# Mutating a nanobody against a Prevotella DUF3127 protein

Our target was a DUF3127 domain-containing protein from Prevotella.

The target sequence: MNNIFKITGLGEIRQYTNQKGITSHCRDIQLQQLGGKFADRFTSTLFDAEAERELEVGALVAAQLYFYTTEYNDKVFQNVSISEIQTIN

The starting nanobody, numbered sequentially along its chain: QVKLEESGGGLVQAGGSLRLSCAASGSLRGFLDVGWFRQAPGKEREFVADIKIISGITYYADSVKGRFTIYRDNYKNTVYLQMNSLKPEDTAVYYCNAERFELPGMYWGQGTQVTVSS

The two are predicted to dock like this:
């Protein structure tokens, strides 16, 4: 899904070390669909170069989303990843 | 359930090349990284290469640097391992492997045999 969103939350840039001992930079992000302050919002995580981009709460971005499910303890969870994110000038 | 299926293994002479494929039954974008391990008879499974799916950053074991190249095609949901300048010591079963962000456990393929003869 490719849409325009407003950034409504940004976490700190942090490190994550995977099970193979490889470290990534990551940053939590909250995005809101356009349509006013009551429009739906969702969270995801940016990785590496995307996590280190100059982003600010309130900025508009174009983001490519991918929705997928995971299972844990016999429960199914909906997830979303961001494969591309760019600020709109 | 996402499944990983390796292909492209076989018999090749030393100095030759092979390309391994790891096809995912779902989108690669749900994984943090996808990579390859190998296991020769009587040895422990060892890391070969890894690629971060979103960023495309790659990592290699010292023994394969400069000879092997890992890359992904997110449209085909497939990760490739191009193996050049193959040596008899590269003979092993090669396993595709994937993991998700902040979740325990790894996804493994069935393995594909690579045999390098002199």
């Amino acid at each position: 899904m490719n849409n325009i969103f407003k950034i409504t939350g940004l976490g700190e840039i942090r490190q994550y070390t995977n099970q193979k001992g490889i470290t990534s930079h990551c940053r939590d992000i909250q995005l809101q669909q356009l349509g006013g302050k009551f429009a739906d919002r969702f969270t995801s995580t940016l990785f590496d170069a995307e996590a280190e981009r100059e982003l600010e709460v309130g900025a508009l971005v174009a983001a490519q989303l991918y929705f997928y499910t995971t299972e844990y303890n016999d429960k199914v969870f909906q997830n979303v990843s961001i494969s591309e994110i760019q600020t709109i000038n | 359930q996402v499944k990983l299926e390796e292909s492209g293994g076989g018999l090749v002479q030393a100095g030759g090349s092979l390309r391994l494929s790891c096809a995912a039954s779902g989108s690669l974008r749900g994984f943090l990284d996808v990579g390859w391990f190998r296991q020769a008879p009587g040895k422990e499974r060892e890391f070969v290469a890894d690629i971060k799916i979103i960023s495309g950053i790659t990592y290699y074991a010292d023994s394969v640097k400069g000879r092997f190249t890992i890359y992904r095609d997110n449209y085909k949901n497939t990760v490739y391992l191009q193996m050049n300048s193959l040596k008899p010591e590269d003979t092993a079963v090669y396993y595709c492997n994937a993991e998700r962000f902040e979740l325990p456990g790894m996804y493994w393929g069935q393995g594909t045999q690579v045999t390098v003869s002199s």

Every structure and binding outcome here is a computed prediction, and none was measured in an assay.

## Methionine in place of Ser55, valine in place of Phe101

We begin with the starting nanobody as our baseline. Its Ser55, in CDR2, hydrogen-bonded to the target's Asp48, while Phe101, in CDR3, lay against the target's Tyr16, Cys26, Thr45 and Phe47.

Together, the mutations were expected to reduce affinity sharply, and the baseline stayed. No reliable pose emerged. Losing either the hydroxyl or the ring could have been responsible.

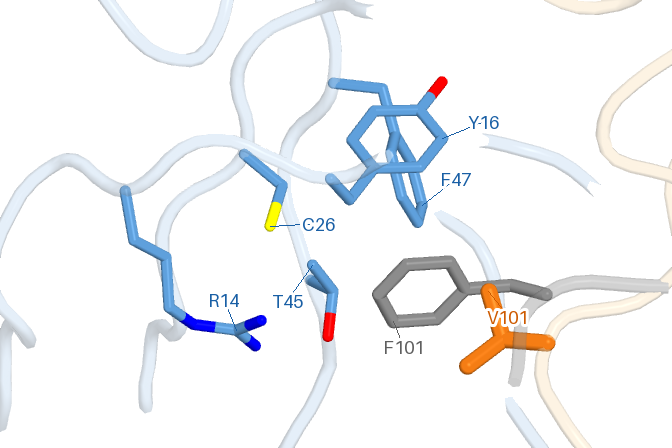
Valine in place of Phe101 near the target's Tyr16, Cys26, Thr45 and Phe47, with the old side chain gray, the new one orange and target residues blue. Each close-up shows one of several predicted models, with close polar atoms joined by dashes; a bond that most other predictions lack is treated as absent in the text.

## Methionine in place of Arg100, threonine in place of Gly105

Both positions were in CDR3. Arg100 rested on the target's Tyr68 and Thr70, and the backbone of Gly105 hydrogen-bonded to the target's Gln19.

This variant was expected to leave affinity about unchanged and was set aside. Methionine kept only Thr70, and threonine made no lasting contact. The nanobody's Pro104 gained a backbone bond to Gln19, perhaps offsetting the losses.

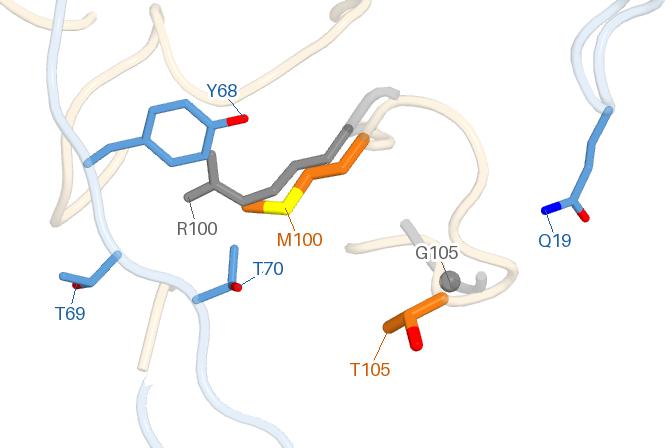
Methionine in place of Arg100 and threonine in place of Gly105, with the target's Gln19, Tyr68 and Thr70.

## Leucine in place of Arg29

Over in CDR1, Arg29 leaned on the target's Tyr66 and made a backbone hydrogen bond to the target's Ser81.

Leucine was expected to enhance affinity, and this variant became the baseline. It kept both interactions, so the contacts alone did not explain the gain. A compact hydrophobic side chain may simply suit the tyrosine better than a long, flexible, charged one.

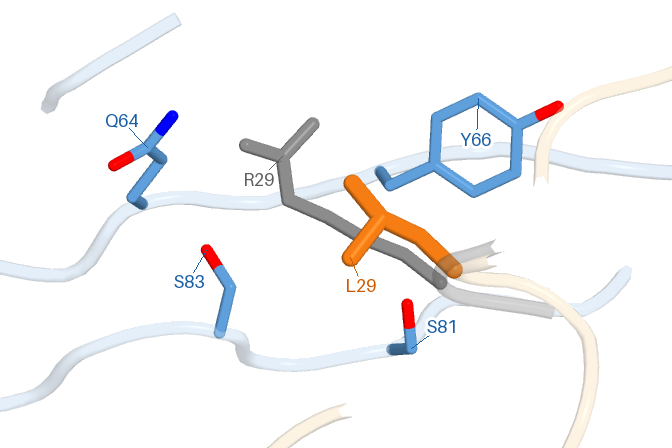
Leucine in place of Arg29, with the target's Tyr66, Ser81 and Ser83.

## Aspartate in place of Ser55, leucine in place of Tyr59

Now to CDR2, where Ser55 bonded to the target's Asp48 and Tyr59 covered the target's Ile22.

A large reduction in affinity was expected, so neither mutation was kept. Leucine still reached Ile22, but aspartate brought a negative charge close to Asp48. Repulsion replacing a hydrogen bond was the likelier cause, though the pairing left that unproven.

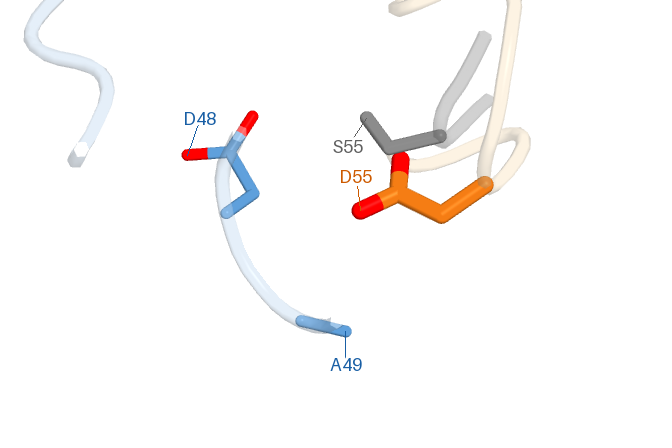
Aspartate in place of Ser55, beside the target's Asp48 and Ala49.

## Glutamine in place of Tyr59, valine in place of Asn97

This variant paired Tyr59, the CDR2 neighbor of the target's Ile22, with Asn97 in CDR3, which hydrogen-bonded to the target's Lys20.

Affinity was expected to hold roughly steady, and the baseline stood. Glutamine still touched Ile22, while valine lay against Lys20 and bonded to it through the backbone. Both positions seemed tolerant, at least in this combination.

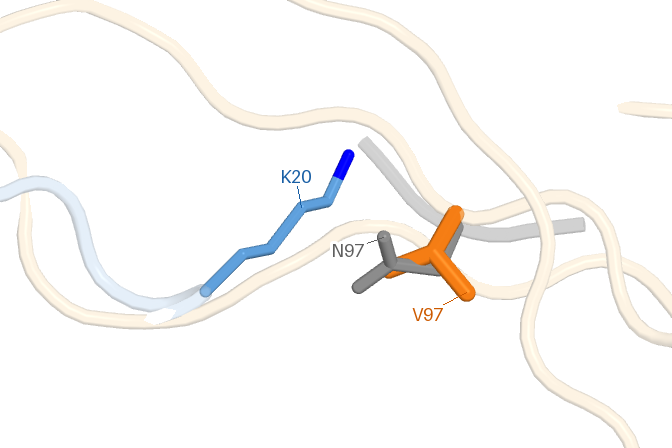
Valine in place of Asn97, beside the target's Lys20.

## Proline in place of Phe101

Here the CDR3 phenylalanine was changed alone. Its ring had spanned the target's Tyr16, Cys26, Thr45 and Phe47.

Proline was expected to reduce affinity and was dropped. Of that patch it reached only Phe47, and the nanobody's Ser55 also lost hold of the target's Asp48. Proline was probably too small to cover the surface, and it may have constrained the loop too.

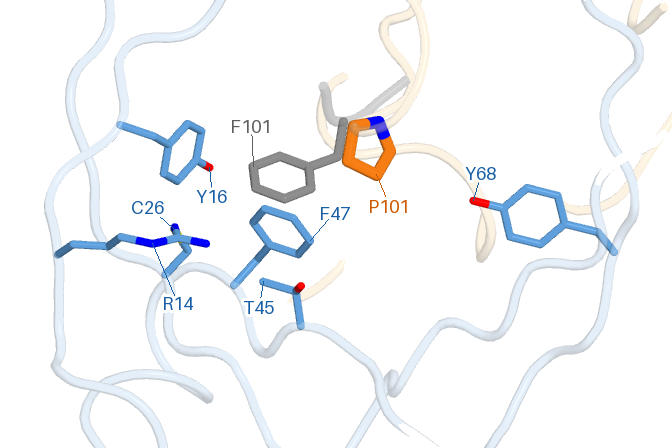
Proline in place of Phe101, with the target's Tyr16, Cys26, Thr45 and Phe47.

## Tyrosine in place of Ile54, arginine in place of Glu102

Ile54, in CDR2, touched the target's Ser83. Glu102, in CDR3, formed a salt bridge with the target's Arg14 and a backbone bond to its Tyr16.

The pair was expected to reduce affinity, leaving the baseline in place. Tyrosine extended to the target's Phe47 and Ser81, and arginine found a salt bridge with the target's Asp28. But arginine also sat near the positive Arg14, which may have outweighed those additions.

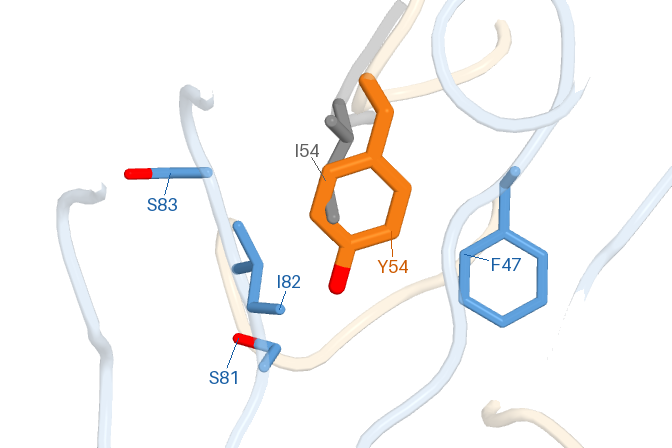
Tyrosine in place of Ile54, with the target's Phe47, Ser81 and Ser83.

## Aspartate in place of Ser55, serine in place of Arg100

In the baseline, CDR2's Ser55 bonded to the target's Asp48, and CDR3's Arg100 lay across the target's Tyr68 and Thr70.

These mutations were expected to reduce affinity greatly and were discarded. Aspartate bonded to the backbone of the target's Ala49 but again faced Asp48, while serine only grazed Tyr68. Charge repulsion would fit both variants carrying Asp55, although lost packing could have contributed here.

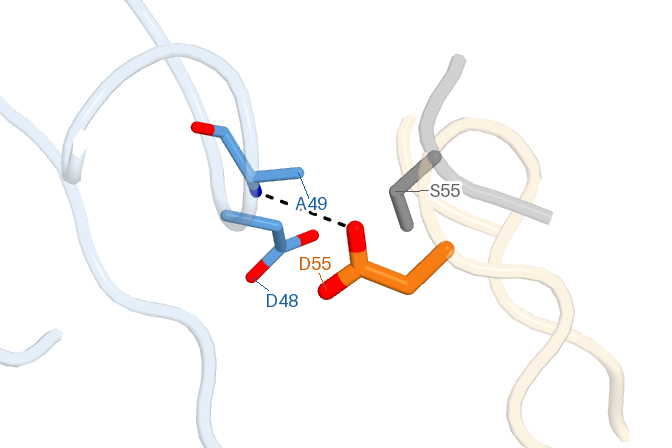
Aspartate in place of Ser55, with the target's Asp48 and Ala49.

## Phenylalanine in place of Leu32

Leu32, in CDR1, nestled against the target's Tyr16 and Phe47.

For this single mutation, a steep fall in affinity was expected, and leucine stayed. The new ring made no stable contact, and the nanobody's Ser27 and Leu29 came away from the target's Tyr66. Aromatic neighbors might seem to invite another ring, but this one probably did not fit and displaced the loop.

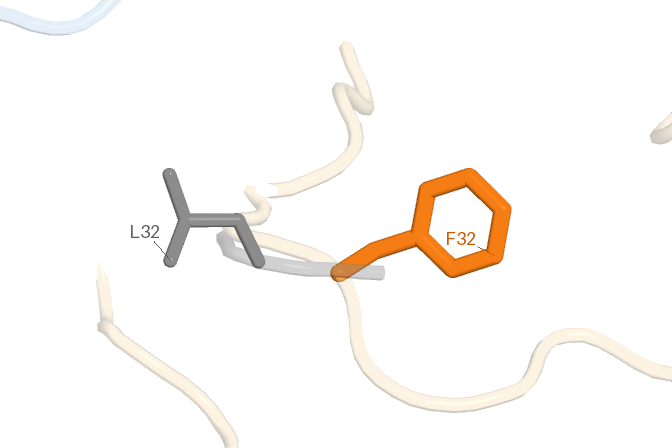
Phenylalanine in place of Leu32, with the old nanobody laid onto the new pose and no target residue close enough to draw.

## Arginine in place of Gly35

Gly35, at the end of CDR1, only brushed the target's Lys20.

Arginine was expected to reduce affinity severely and was not retained. The complex could not be modelled with confidence, so we can only infer why. The nanobody's Asp33 and Asp50 held Lys20 in salt bridges, and a bulky positive residue could have crowded and repelled that lysine.

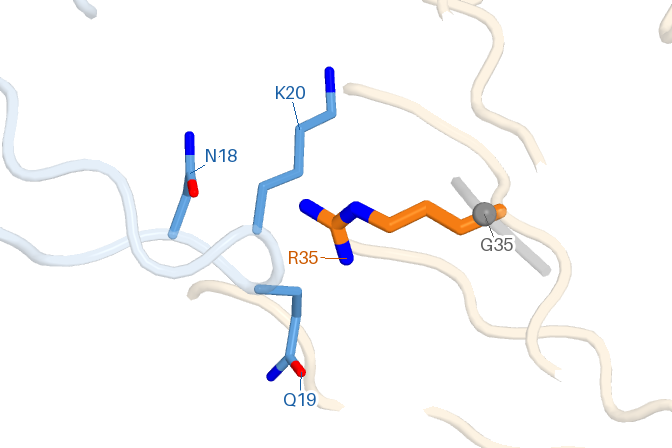
Arginine in place of Gly35, with the target's Asn18, Gln19 and Lys20.

## Leucine in place of Arg100, serine in place of Phe101

These CDR3 neighbors touched different target patches: Tyr68 and Thr70 for the arginine, and Tyr16, Cys26, Thr45 and Phe47 for the phenylalanine.

The expected result was much lower affinity, so the baseline held. Again there was no trustworthy pose. Given the proline variant, losing the ring was a reasonable suspect, but leucine's share could not be separated.

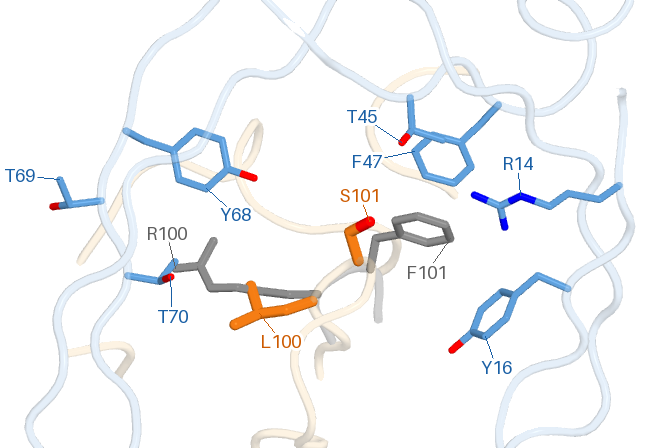
Leucine in place of Arg100 and serine in place of Phe101, with the target's Tyr16, Phe47, Tyr68 and Thr70.

## Tyrosine in place of Arg100

This time the CDR3 arginine, resting on the target's Tyr68 and Thr70, was changed by itself.

The mutation was expected to enhance affinity, and it joined Leu29 in the baseline. Tyrosine kept both partners, and the nanobody's Leu103 now reached the target's Tyr72. A rigid, flat ring plausibly covered this tyrosine-rich surface better than a flexible chain did.

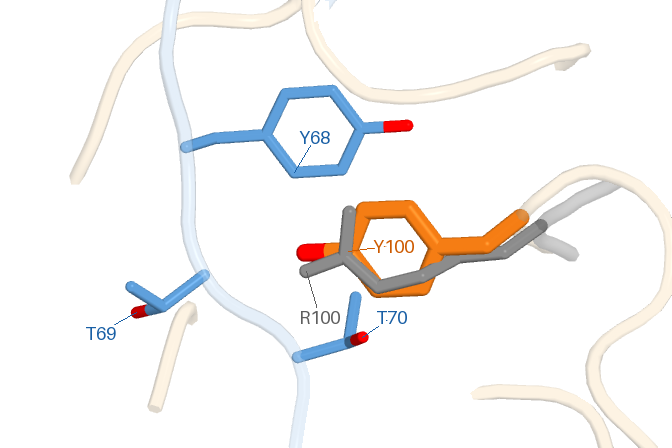
Tyrosine in place of Arg100, with the target's Tyr68 and Thr70.

## Asparagine in place of Ile57, valine in place of Leu103

Ile57, in CDR2, pressed against the target's Asp48. Leu103, in CDR3, touched the target's Thr70 and Tyr72 and made a backbone bond to its Gln19.

This combination was expected to enhance affinity, and both mutations entered the baseline. Asparagine hardly met Asp48, and valine kept Gln19 and Thr70 but gave up Tyr72. Those reduced contacts offered no explanation. Removing a hydrophobic group from beside a charge may have helped, but neither mutation could be credited alone.

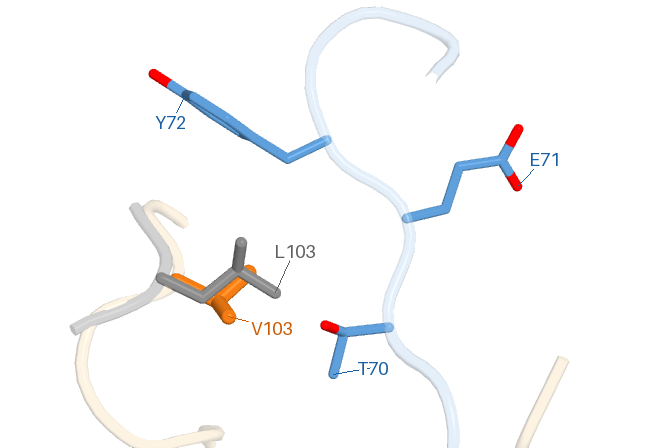
Valine in place of Leu103, with the target's Thr70 and Tyr72.

## Methionine in place of Val34

Back in CDR1, Val34 had only glancing contact with the target's Lys20.

Little change in affinity was expected, and valine remained. Methionine was just as marginal a partner for Lys20, suggesting that this side chain had little direct role at the interface.

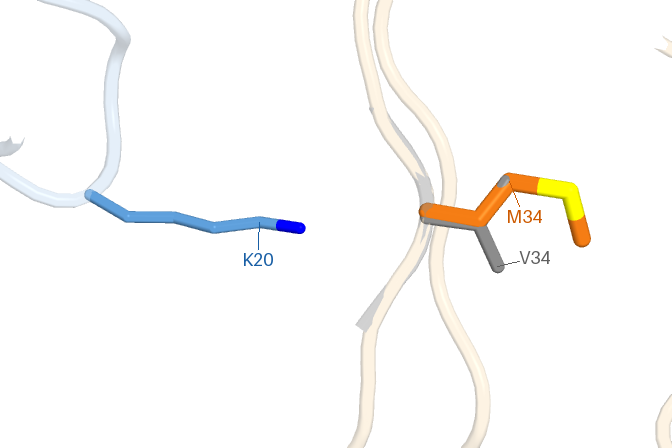
Methionine in place of Val34, near the target's Lys20.

## Serine in place of Asp33

Next door in CDR1, Asp33 hydrogen-bonded to the target's Asn18 and formed a salt bridge with its Lys20.

Serine was expected to reduce affinity, so aspartate stayed. The hydroxyl bonded to Lys20, but the salt bridge and this position's bond to Asn18 were gone. Apparently a neutral hydrogen bond could not substitute for the charge.

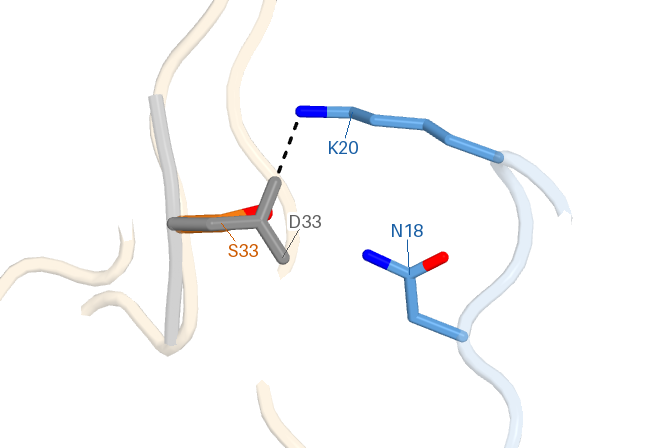
Serine in place of Asp33, with the target's Asn18 and Lys20.

## Aspartate in place of Phe101

In the current baseline, this CDR3 ring covered the target's Tyr16, Thr45 and Phe47.

With aspartate, reduced affinity was expected, and the variant was passed over. Only the Phe47 contact survived, and the nanobody's Glu102 traded its salt bridge with the target's Arg14 for contact with Tyr68. A small, charged group probably matched this aromatic patch poorly.

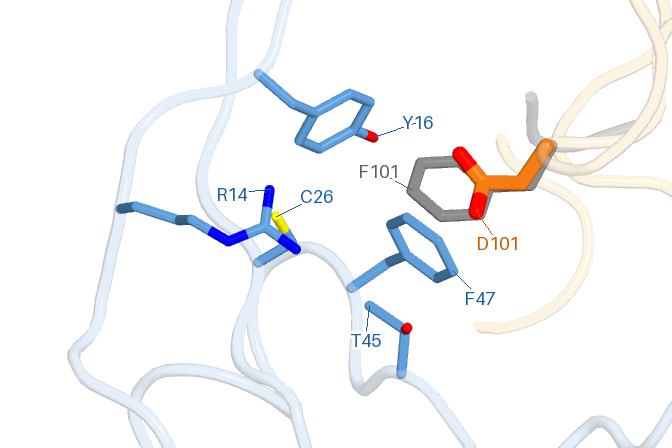
Aspartate in place of Phe101, with the target's Arg14, Tyr16, Thr45 and Phe47.

## Glutamine in place of Phe101

Glutamine put a longer, neutral side chain where the same ring had met the target's Tyr16, Thr45 and Phe47.

It too was expected to reduce affinity, and phenylalanine remained. Glutamine touched Phe47 and hydrogen-bonded to Thr45, but missed Tyr16, and the nanobody's Glu102 again lost the target's Arg14. The common problem at this position therefore seemed to be the missing ring.

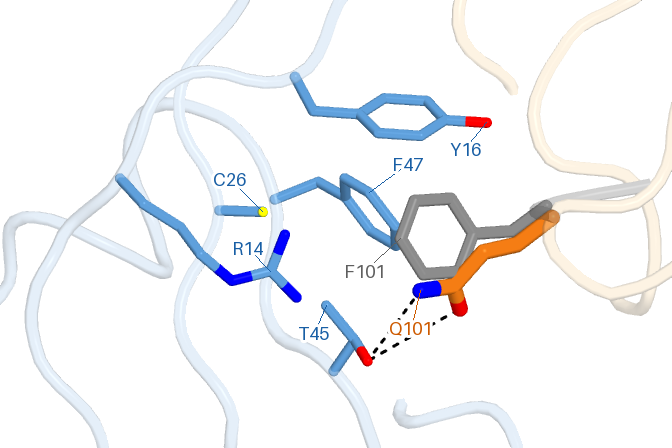
Glutamine in place of Phe101, with the target's Arg14, Tyr16, Thr45 and Phe47.

## Phenylalanine in place of Leu32, leucine in place of Glu102

CDR1's Leu32 sat against the target's Tyr16 and Phe47, and CDR3's Glu102 paired with the target's Arg14.

This variant was expected to reduce affinity substantially and was not adopted. Phenylalanine again found no steady partner, and leucine scarcely reached Arg14. Since Phe32 had been so costly alone, we cannot tell what losing the salt bridge added.

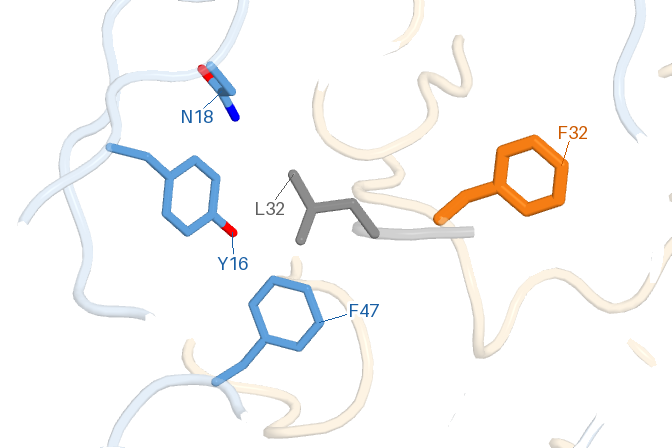
Phenylalanine in place of Leu32, with the target's Tyr16, Asn18 and Phe47.

## What this target wants from a binder

The best design carried leucine in place of Arg29, asparagine in place of Ile57, tyrosine in place of Arg100 and valine in place of Leu103. Its interface was modelled with confidence, and it was expected to enhance affinity greatly over the starting nanobody.

Its sequence: QVKLEESGGGLVQAGGSLRLSCAASGSLLGFLDVGWFRQAPGKEREFVADIKIISGNTYYADSVKGRFTIYRDNYKNTVYLQMNSLKPEDTAVYYCNAEYFEVPGMYWGQGTQVTVSS

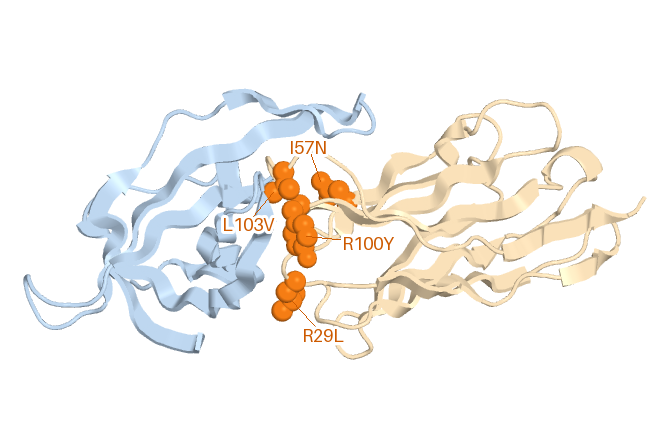
The whole final complex, with the target pale blue, the nanobody pale orange and the side chains that differ from the start as orange spheres.

So what did the predictions favor? On the target's aromatic surfaces, they favored hydrophobic side chains of the right shape: the nanobody's Leu32 and Phe101 against Tyr16 and Phe47, its Leu29 against Tyr66, and its Tyr100 against Tyr68 and Thr70.

Around the target's charges, they favored complementary partners. The nanobody's Asp33 and Asp50 held Lys20, its Glu102 met Arg14, and its Lys52 and Ser55 engaged Asp48. Of these, only Asp33 was changed in isolation. The CDR3 backbone also bonded to the target's Gln19, and Asn57 and Val103 were supported only as a pair.

The predictions argued against giving up the ring at nanobody position 101, putting phenylalanine at 32, placing arginine at 35 or removing the charge at 33. Less directly, they disfavored like charges facing the target, whether aspartate at 55 or arginine at 102.